Substitutions in an antibody Fv against a PRC-barrel protein

The target is the PRC-barrel domain-containing protein from Sorangium cellulosum.

Target sequence: MRLTYEQDVRGHSVVDAEGSVIGEVEQLYLDSESMRLAGLRIKLRSEAAEVLGVQHGLFRAGFLDVPAEAIQSLGQAVVLRIQARTLLTPPVSGRPGSPS

Starting Fv, numbered sequentially along each chain: VH: QVQLQQSGAEVKKPGESLKISCKGSGYSFTDSYIGWVRQMPGKGLEWMGIIYPGDSGTRYSPSFQGQVTISADKSISTAYMQWSSLKASDTAMYYCARMPLGAATYNLFEGGGRTYIWGQGTMVTVSS VL: DIQMTQSPSTLSASVGDRVTITCRASQSIVFLLAWYQQKPGKAPKLLIYQASRRQSGVPSRFSGSESGTEFTLTISSLQPDDFATYYCQQHYDLPLTFGQGTKLEIK

Structure prediction before any mutation:
Amino acid sequence: MRLTYEQDVRGHSVVDAEGSVIGEVEQLYLDSESMRLAGLRIKLRSEAAEVLGVQHGLFRAGFLDVPAEAIQSLGQAVVLRIQARTLLTPPVSGRPGSPS
Amino acid sequence: QVQLQQSGAEVKKPGESLKISCKGSGYSFTDSYIGWVRQMPGKGLEWMGIIYPGDSGTRYSPSFQGQVTISADKSISTAYMQWSSLKASDTAMYYCARMPLGAATYNLFEGGGRTYIWGQGTMVTVSS
Amino acid sequence: DIQMTQSPSTLSASVGDRVTITCRASQSIVFLLAWYQQKPGKAPKLLIYQASRRQSGVPSRFSGSESGTEFTLTISSLQPDDFATYYCQQHYDLPLTFGQGTKLEIK
Repeated sequence: MRLTYEQDVRGHSVVDAEGSVIGEVEQLYLDSESMRLAGLRIKLRSEAAEVLGVQHGLFRAGFLDVPAEAIQSLGQAVVLRIQARTLLTPPVSGRPGSPS
Repeated sequence: QVQLQQSGAEVKKPGESLKISCKGSGYSFTDSYIGWVRQMPGKGLEWMGIIYPGDSGTRYSPSFQGQVTISADKSISTAYMQWSSLKASDTAMYYCARMPLGAATYNLFEGGGRTYIWGQGTMVTVSS
Repeated sequence: DIQMTQSPSTLSASVGDRVTITCRASQSIVFLLAWYQQKPGKAPKLLIYQASRRQSGVPSRFSGSESGTEFTLTISSLQPDDFATYYCQQHYDLPLTFGQGTKLEIK
């Protein structure tokens, strides 16, 4: 079996480092200089968008961009090396491990 | 375009108070972190703390907790570092910088690459 | 807290040399590491972010790589402008710790 970018990646589920299915691949980004994968756009499931605080609604999907460095594997699912929350700009006071 | 402009150099005596400033321009001030870094003469960079001006949430390095106060006034796009009673050991260069935490999405592309913008530094000299 | 152990502290080299500077994190920081160059009296300048991405305007002789918790900055052919102090910083979790620095000196 031979992989191609679009056939084997777009539409596949994305799983973060915690094992959570967060959405599916919407779009690939290529580095036009090197012609290598630069990253992915993920269309988030509504549950994941709510947990992550990403804007979404009945008529508007939530999206999250993932750099290629965060990808552990590209297969039947896309597996990330990181928790999805590390891709966002979280409030400082809400971070786990914050001193009180 | 994106700039952090810091207040001018300060010469102070031990026990005096001081508030230095870091004014951001060319971006949405409330949508990114401002971190503070100390560099003592001839020494390395030390992360002191961070503020998210959108909600004024702050976090300090354990080494600086209780030693300084970090704050922001979002109406004038300015972050501050403040000492209530300076010590001679506070003599250092102080930088503010936009700093990421995690892999924020705008860092993926060239526009996000502007996240690592540093102020020019404020030299603080404390001597008797 | 995440410690960043940077080595060497001082590196002497000649123009044209290939040099390598290393930072080791005390725990996984995945790819969330930046490299800075600093010249005396100046603010640090970003060279590499996300372990391996070169900042716009940085010469192609600078590159970054990662292996587990070890991160490497490489200068493939040293130029006179490259004599400076280099720092790594992790952006994975607070506090956003720096390495101790590497002073790159002319031999």

Every structure, and every gain, loss or lack of change in binding, is computed rather than measured.

Problem: Is it true that light-chain p.Tyr92Asn binds more poorly than the starting design, the initial reference?

Solution: No, predicted binding is comparable. Neither side chain at this CDR-L3 position holds a steady target contact, which may explain the tolerance. Extra packing elsewhere brings no advantage, and the reference stays.

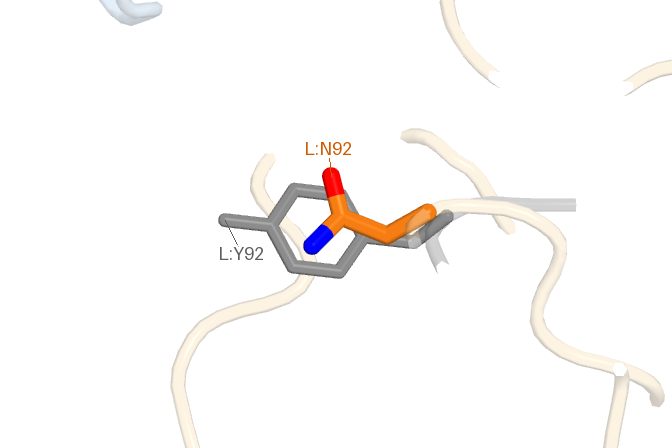
Light-chain p.Tyr92Asn, with the old side chain gray and the new orange; target residues, blue in close-ups, are too distant to appear. Each close-up shows one of several predicted models, with close polar atoms joined by dashes; the text goes by what most predictions agree on, which may be fewer bonds.

Problem: Would light-chain p.Leu94Pro bind any differently from the reference?

Solution: No, the prediction is essentially unchanged. Leu94 in CDR-L3 only grazes target Val92, so proline seems to give up little. The pose shifts and heavy-chain Tyr52 settles against target Thr89, but the substitution is not kept.

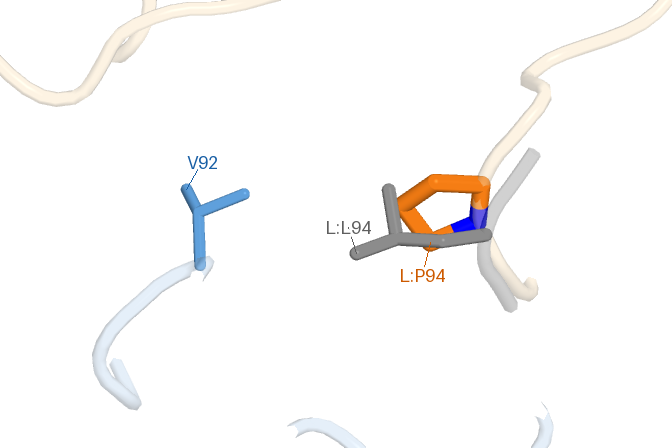
Light-chain p.Leu94Pro beside target Val92.

Problem: Is complex formation favoured or disfavoured by light-chain p.Phe31Asn?

Solution: It is predicted to be strongly disfavoured. Phe31 in CDR-L1 rests against target Pro67, Glu69, Ala70 and Ile82, whereas the asparagine design cannot be placed reliably on the target. A small polar amide probably cannot replace a broad ring on this largely nonpolar patch. Phe31 stays.

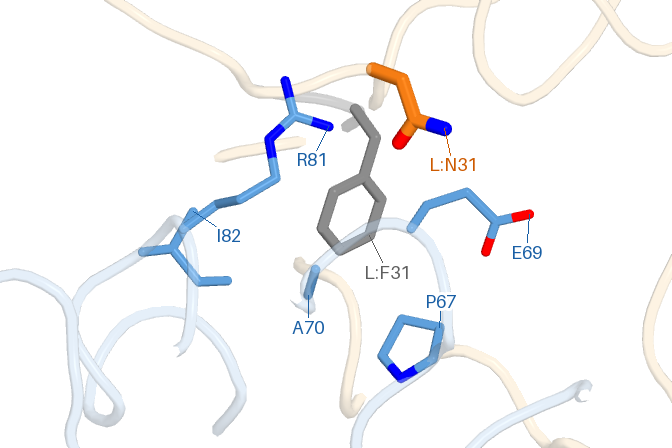
Light-chain p.Phe31Asn with target Pro67, Glu69, Ala70, Arg81 and Ile82.

Problem: Would heavy-chain p.Gly102Ile outcompete the reference for the target?

Solution: No, it is expected to lose, so glycine stays. Gly102 in CDR-H3 lightly brushes target Thr86, and isoleucine leaves no dependable model of the complex. The loop may need glycine's small size or backbone freedom, though no new contacts are available to confirm this.

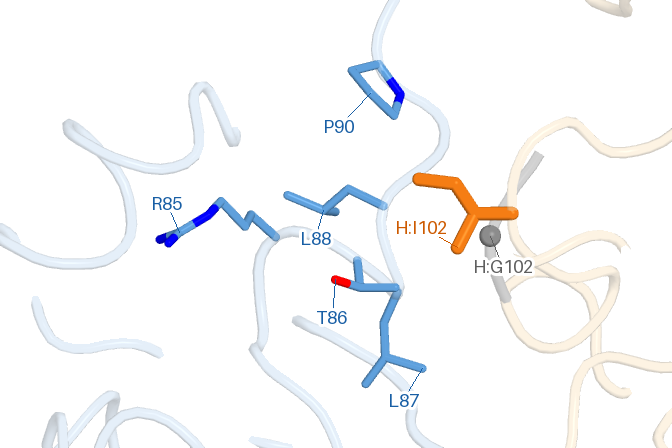
Heavy-chain p.Gly102Ile with target Arg85, Thr86, Leu87, Leu88 and Pro90.

Problem: After heavy-chain p.Asp31Leu, does binding go down?

Solution: No, computed binding stays level. Neither residue at this CDR-H1 position engages the target steadily, so trading a charge for a hydrophobic group apparently matters little. The reference is unchanged.

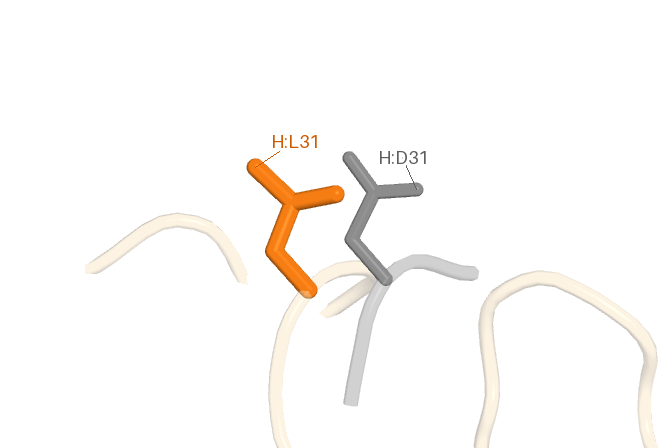
Heavy-chain p.Asp31Leu, with no target residue near enough to draw.

Problem: What would you expect light-chain p.Tyr92Phe to do to binding strength, if anything?

Solution: Probably nothing, according to the prediction. Without its hydroxyl, the previously unengaged ring just reaches target Arg95. The pose shifts and heavy-chain Ile50 leaves target Val92, with no evident net effect. The design is set aside.

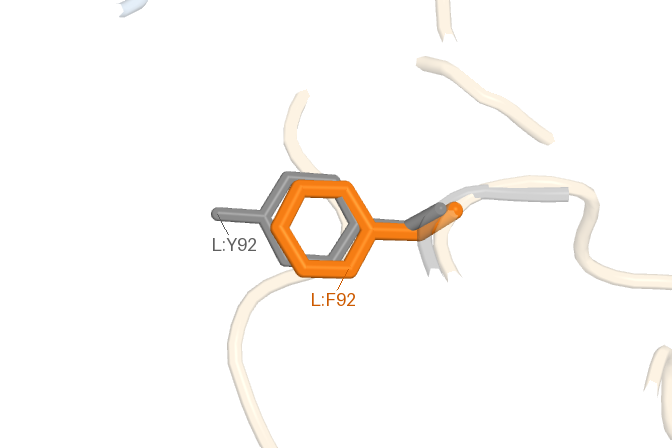
Light-chain p.Tyr92Phe, with no target residue within drawing range.

Problem: A colleague thinks light-chain p.Tyr92Leu binds more poorly than the reference. Is that so?

Solution: No, it is predicted to bind more strongly and becomes the reference. Leucine skims target Thr86, where tyrosine has no lasting contact. Light-chain Val30 also meets target Arg81, but does so in neutral designs too. Since asparagine and phenylalanine bring no gain, a compact aliphatic shape may fit best, although such faint contact is a thin explanation.

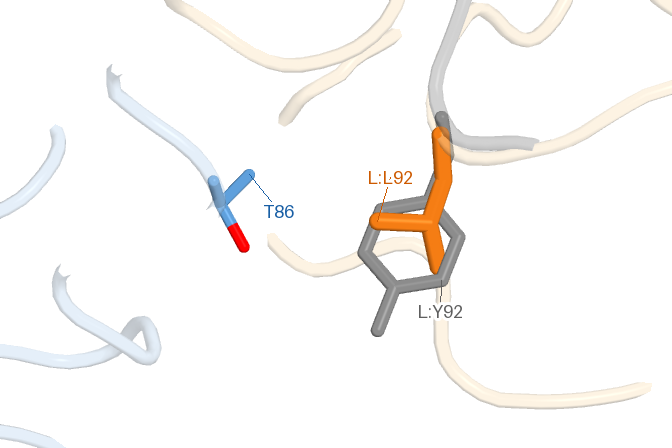
Light-chain p.Tyr92Leu beside target Thr86.

Problem: Would heavy-chain p.Tyr52His bind any differently from the new reference?

Solution: No, modelled binding is much the same. Tyr52 in CDR-H2 lies against target Thr89, while the smaller histidine only brushes Thr89 and Val92. Heavy-chain Arg59 also parts from target Ser98. Neither packing contact seems decisive, and tyrosine remains.

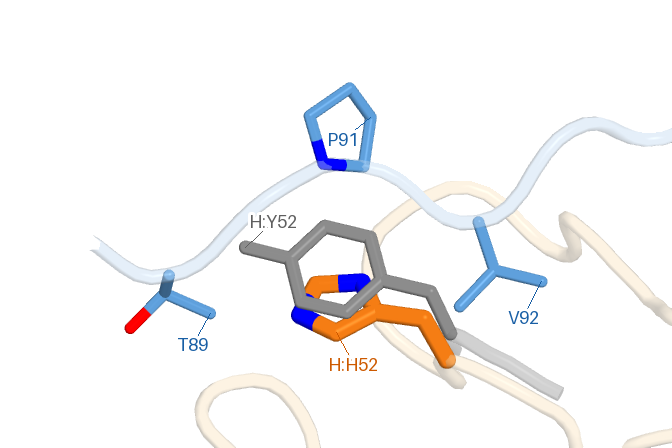
Heavy-chain p.Tyr52His with target Thr89, Pro91 and Val92.

Problem: Does light-chain p.Phe31Asp favour or disfavour complex formation?

Solution: It heavily disfavours it in the prediction. In the reference, Phe31 covers target Pro67, Glu69, Ala70, Arg81 and Ile82; with aspartate, no trustworthy arrangement emerges. Repulsion from Glu69 could contribute, but neutral asparagine is also very damaging, so loss of the ring is the likelier shared cause. Phe31 is retained.

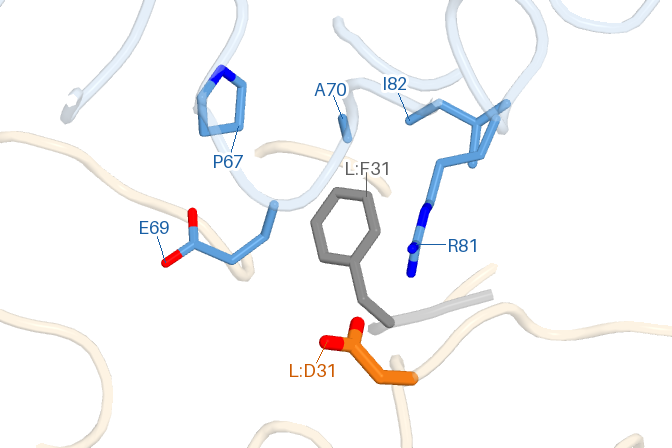
Light-chain p.Phe31Asp with target Pro67, Glu69, Ala70, Arg81 and Ile82.

Problem: Would heavy-chain p.Ala103Thr beat the reference in competition for the target?

Solution: No, it is predicted to lose and is dropped. Both residues at this CDR-H3 position lean on target Leu87. Alanine makes a backbone-to-backbone hydrogen bond with target Thr86; threonine still bonds to that backbone, but the main-chain pairing is gone. Its branched side chain may disturb the close fit.

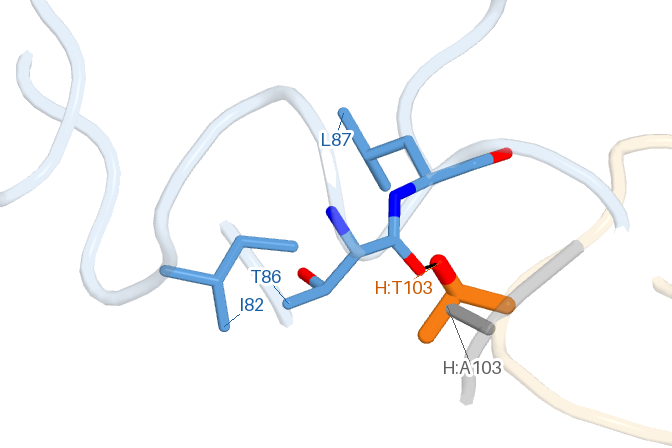
Heavy-chain p.Ala103Thr with target Ile82, Thr86 and Leu87.

Problem: Does binding fall after heavy-chain p.Tyr33Phe?

Solution: Yes, predicted binding falls. Tyr33 in CDR-H1 sits against target Thr89 and Val92 and hydrogen-bonds to the backbone of target Pro90. Phenylalanine preserves the packing but lacks the hydroxyl, which points to the missing bond as the cause. Tyrosine stays.

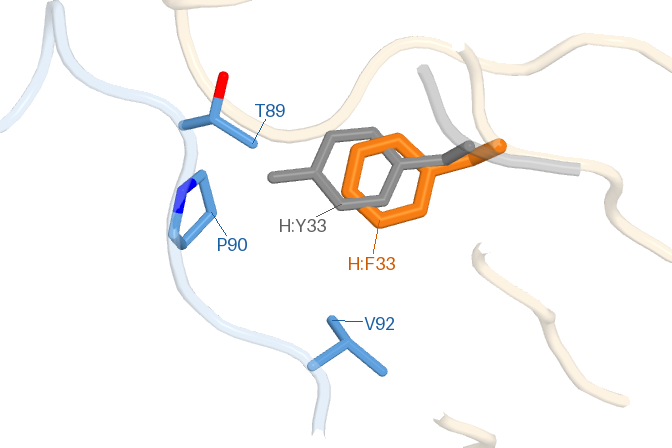
Heavy-chain p.Tyr33Phe with target Thr89, Pro90 and Val92.

Problem: What effect, if any, should heavy-chain p.Tyr33Trp have on binding strength?

Solution: It is expected to weaken it. Tryptophan likewise keeps contact with target Thr89 and Val92 but misses the bond to Pro90. A larger ring with a differently placed donor apparently cannot stand in for tyrosine's hydroxyl, and the reference holds.

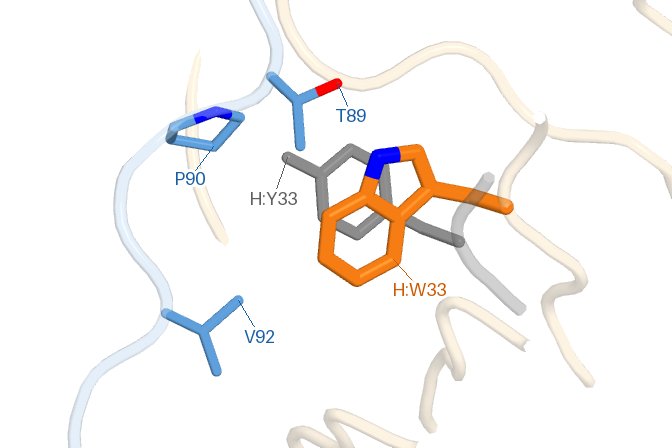
Heavy-chain p.Tyr33Trp with target Thr89, Pro90 and Val92.

Problem: Is a colleague justified in thinking that light-chain p.Ser52Ala binds more poorly than the reference?

Solution: No, computed binding is comparable. Ser52 in CDR-L2 has only marginal contact with target Glu69, and alanine has none that persists. The hydroxyl looks dispensable, but removing it gains nothing, so serine remains.

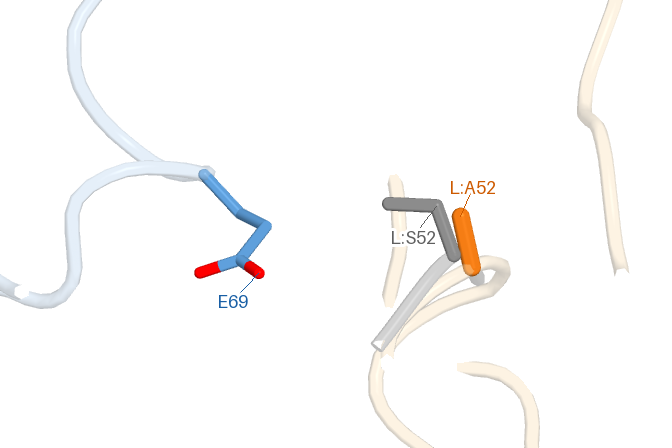
Light-chain p.Ser52Ala beside target Glu69.

Problem: Would heavy-chain p.Leu101Tyr make any difference to binding?

Solution: Yes, predicted binding is stronger, and this design becomes the reference. Leu101 in CDR-H3 grazes target Leu88, while tyrosine has no steady partner. Elsewhere, heavy-chain Leu108 gains packing against target Ala38, and heavy-chain Arg59 loses target Ser98. The contacts do not clearly explain the gain; an effect on loop shape is one possibility.

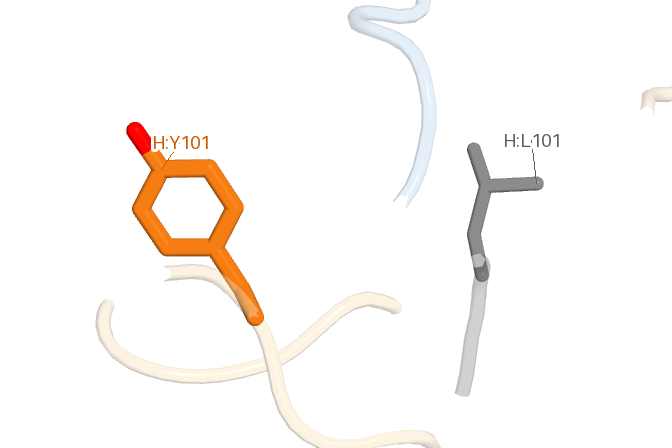
Heavy-chain p.Leu101Tyr, with the old binder laid onto the new pose and no target residue close enough to draw.

Problem: Is the complex favoured or disfavoured by light-chain p.Gln50Tyr?

Solution: It is predicted to be favoured, and the substitution joins the reference. Gln50 in CDR-L2 lies against target Pro67 and Glu69 and hydrogen-bonds to the latter. Tyrosine keeps both packing partners without the bond. Aromatic rings sit well against proline, so better surface contact plausibly outweighs the loss.

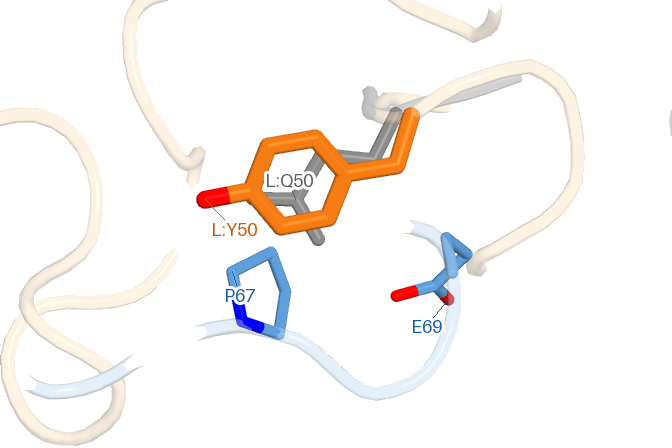
Light-chain p.Gln50Tyr with target Pro67 and Glu69.

Problem: Would heavy-chain p.Tyr101Glu outcompete this reference?

Solution: No, it is expected to lose. In this reference Tyr101 just brushes target Thr89, whereas glutamate settles against target Pro96. Heavy-chain Tyr33 loses its bond to target Pro90, and heavy-chain Ile50 and Met99 leave target Val92 and Thr89, respectively. Position 101 may therefore act by supporting other contacts. Tyrosine is kept.

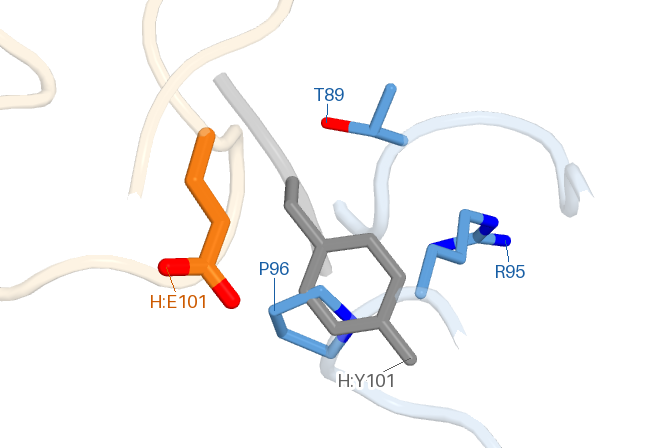
Heavy-chain p.Tyr101Glu with target Thr89, Arg95 and Pro96.

Problem: With light-chain p.Tyr50Arg, does binding go down?

Solution: Yes, predicted binding drops sharply. Arginine still lies against target Pro67 and Glu69 and even adds a salt bridge to Glu69. However, light-chain Arg53 loses its bond to the backbone of target Ala38, heavy-chain Tyr106 leaves target Pro67, and light-chain Leu94 leaves target Val92. Another positive charge near Arg53 may unsettle the surrounding interface. Tyr50 stays.

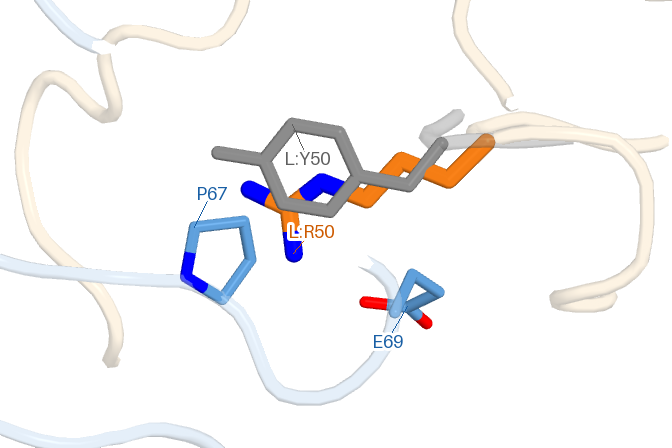
Light-chain p.Tyr50Arg with target Pro67 and Glu69.

Problem: What, if anything, would you expect light-chain p.Asp93Ser to do to binding?

Solution: Probably nothing, as the computed result is level. Both residues at this CDR-L3 position scarcely reach target Pro90, suggesting that the charge contributes little. The reference stands.

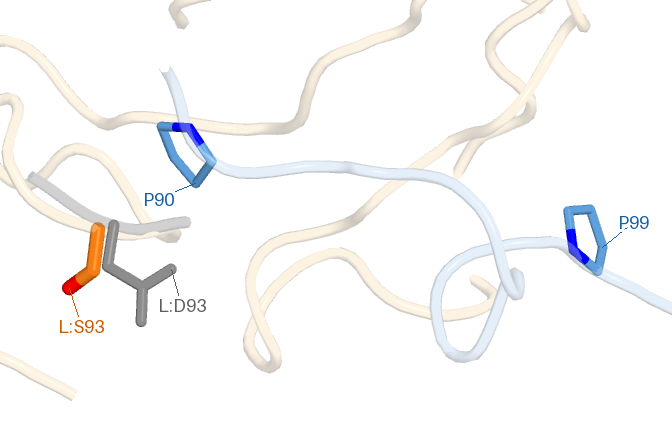
Light-chain p.Asp93Ser with target Pro90 and Pro99.

The best design overall carries light-chain p.Tyr92Leu, heavy-chain p.Leu101Tyr and light-chain p.Gln50Tyr. It is predicted to bind far better than the start, with moderate confidence in the modelled interface.

Final sequence: VH: QVQLQQSGAEVKKPGESLKISCKGSGYSFTDSYIGWVRQMPGKGLEWMGIIYPGDSGTRYSPSFQGQVTISADKSISTAYMQWSSLKASDTAMYYCARMPYGAATYNLFEGGGRTYIWGQGTMVTVSS VL: DIQMTQSPSTLSASVGDRVTITCRASQSIVFLLAWYQQKPGKAPKLLIYYASRRQSGVPSRFSGSESGTEFTLTISSLQPDDFATYYCQQHLDLPLTFGQGTKLEIK

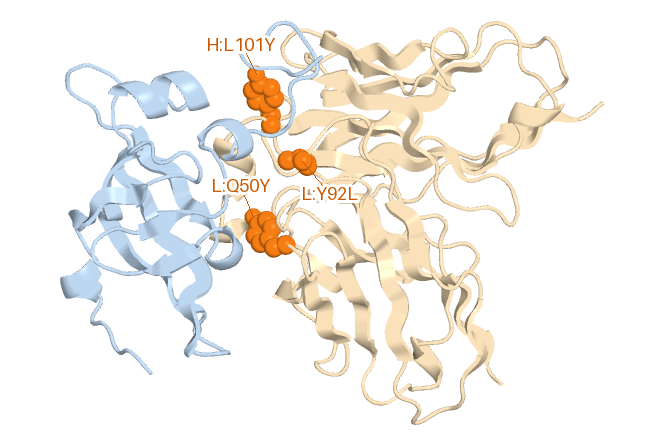
The whole final complex, with the target pale blue, the binder pale orange and side chains that differ from the start as orange spheres.

The predictions favour aromatic side chains against the target surface around Pro67 and Glu69: phenylalanine at light-chain 31 and tyrosine at light-chain 50. Along target Thr89 to Val92, they favour tyrosine at heavy-chain 33, which supplies both packing and a hydrogen bond to the backbone. Small residues are preferred at heavy-chain 102 and 103, close to target Thr86 to Thr89. Tyrosine at heavy-chain 101 and leucine at light-chain 92 also help, perhaps indirectly.

Other modelled contacts are untested by substitution. Light-chain Arg53 and Glu66 form salt bridges with target Glu69 and Arg81, respectively. Heavy-chain Tyr106, Leu108 and Phe109 together cover a surface including target Tyr29 and Pro67, while heavy-chain Thr105 and Arg114 bond to the target backbone from Thr86 to Leu88.

The predictions argue against small polar residues at light-chain 31, arginine at light-chain 50, glutamate at heavy-chain 101, branched residues at heavy-chain 102 or 103, and other rings at heavy-chain 33. They give little reason to add a salt bridge at the expense of established packing and backbone hydrogen bonds.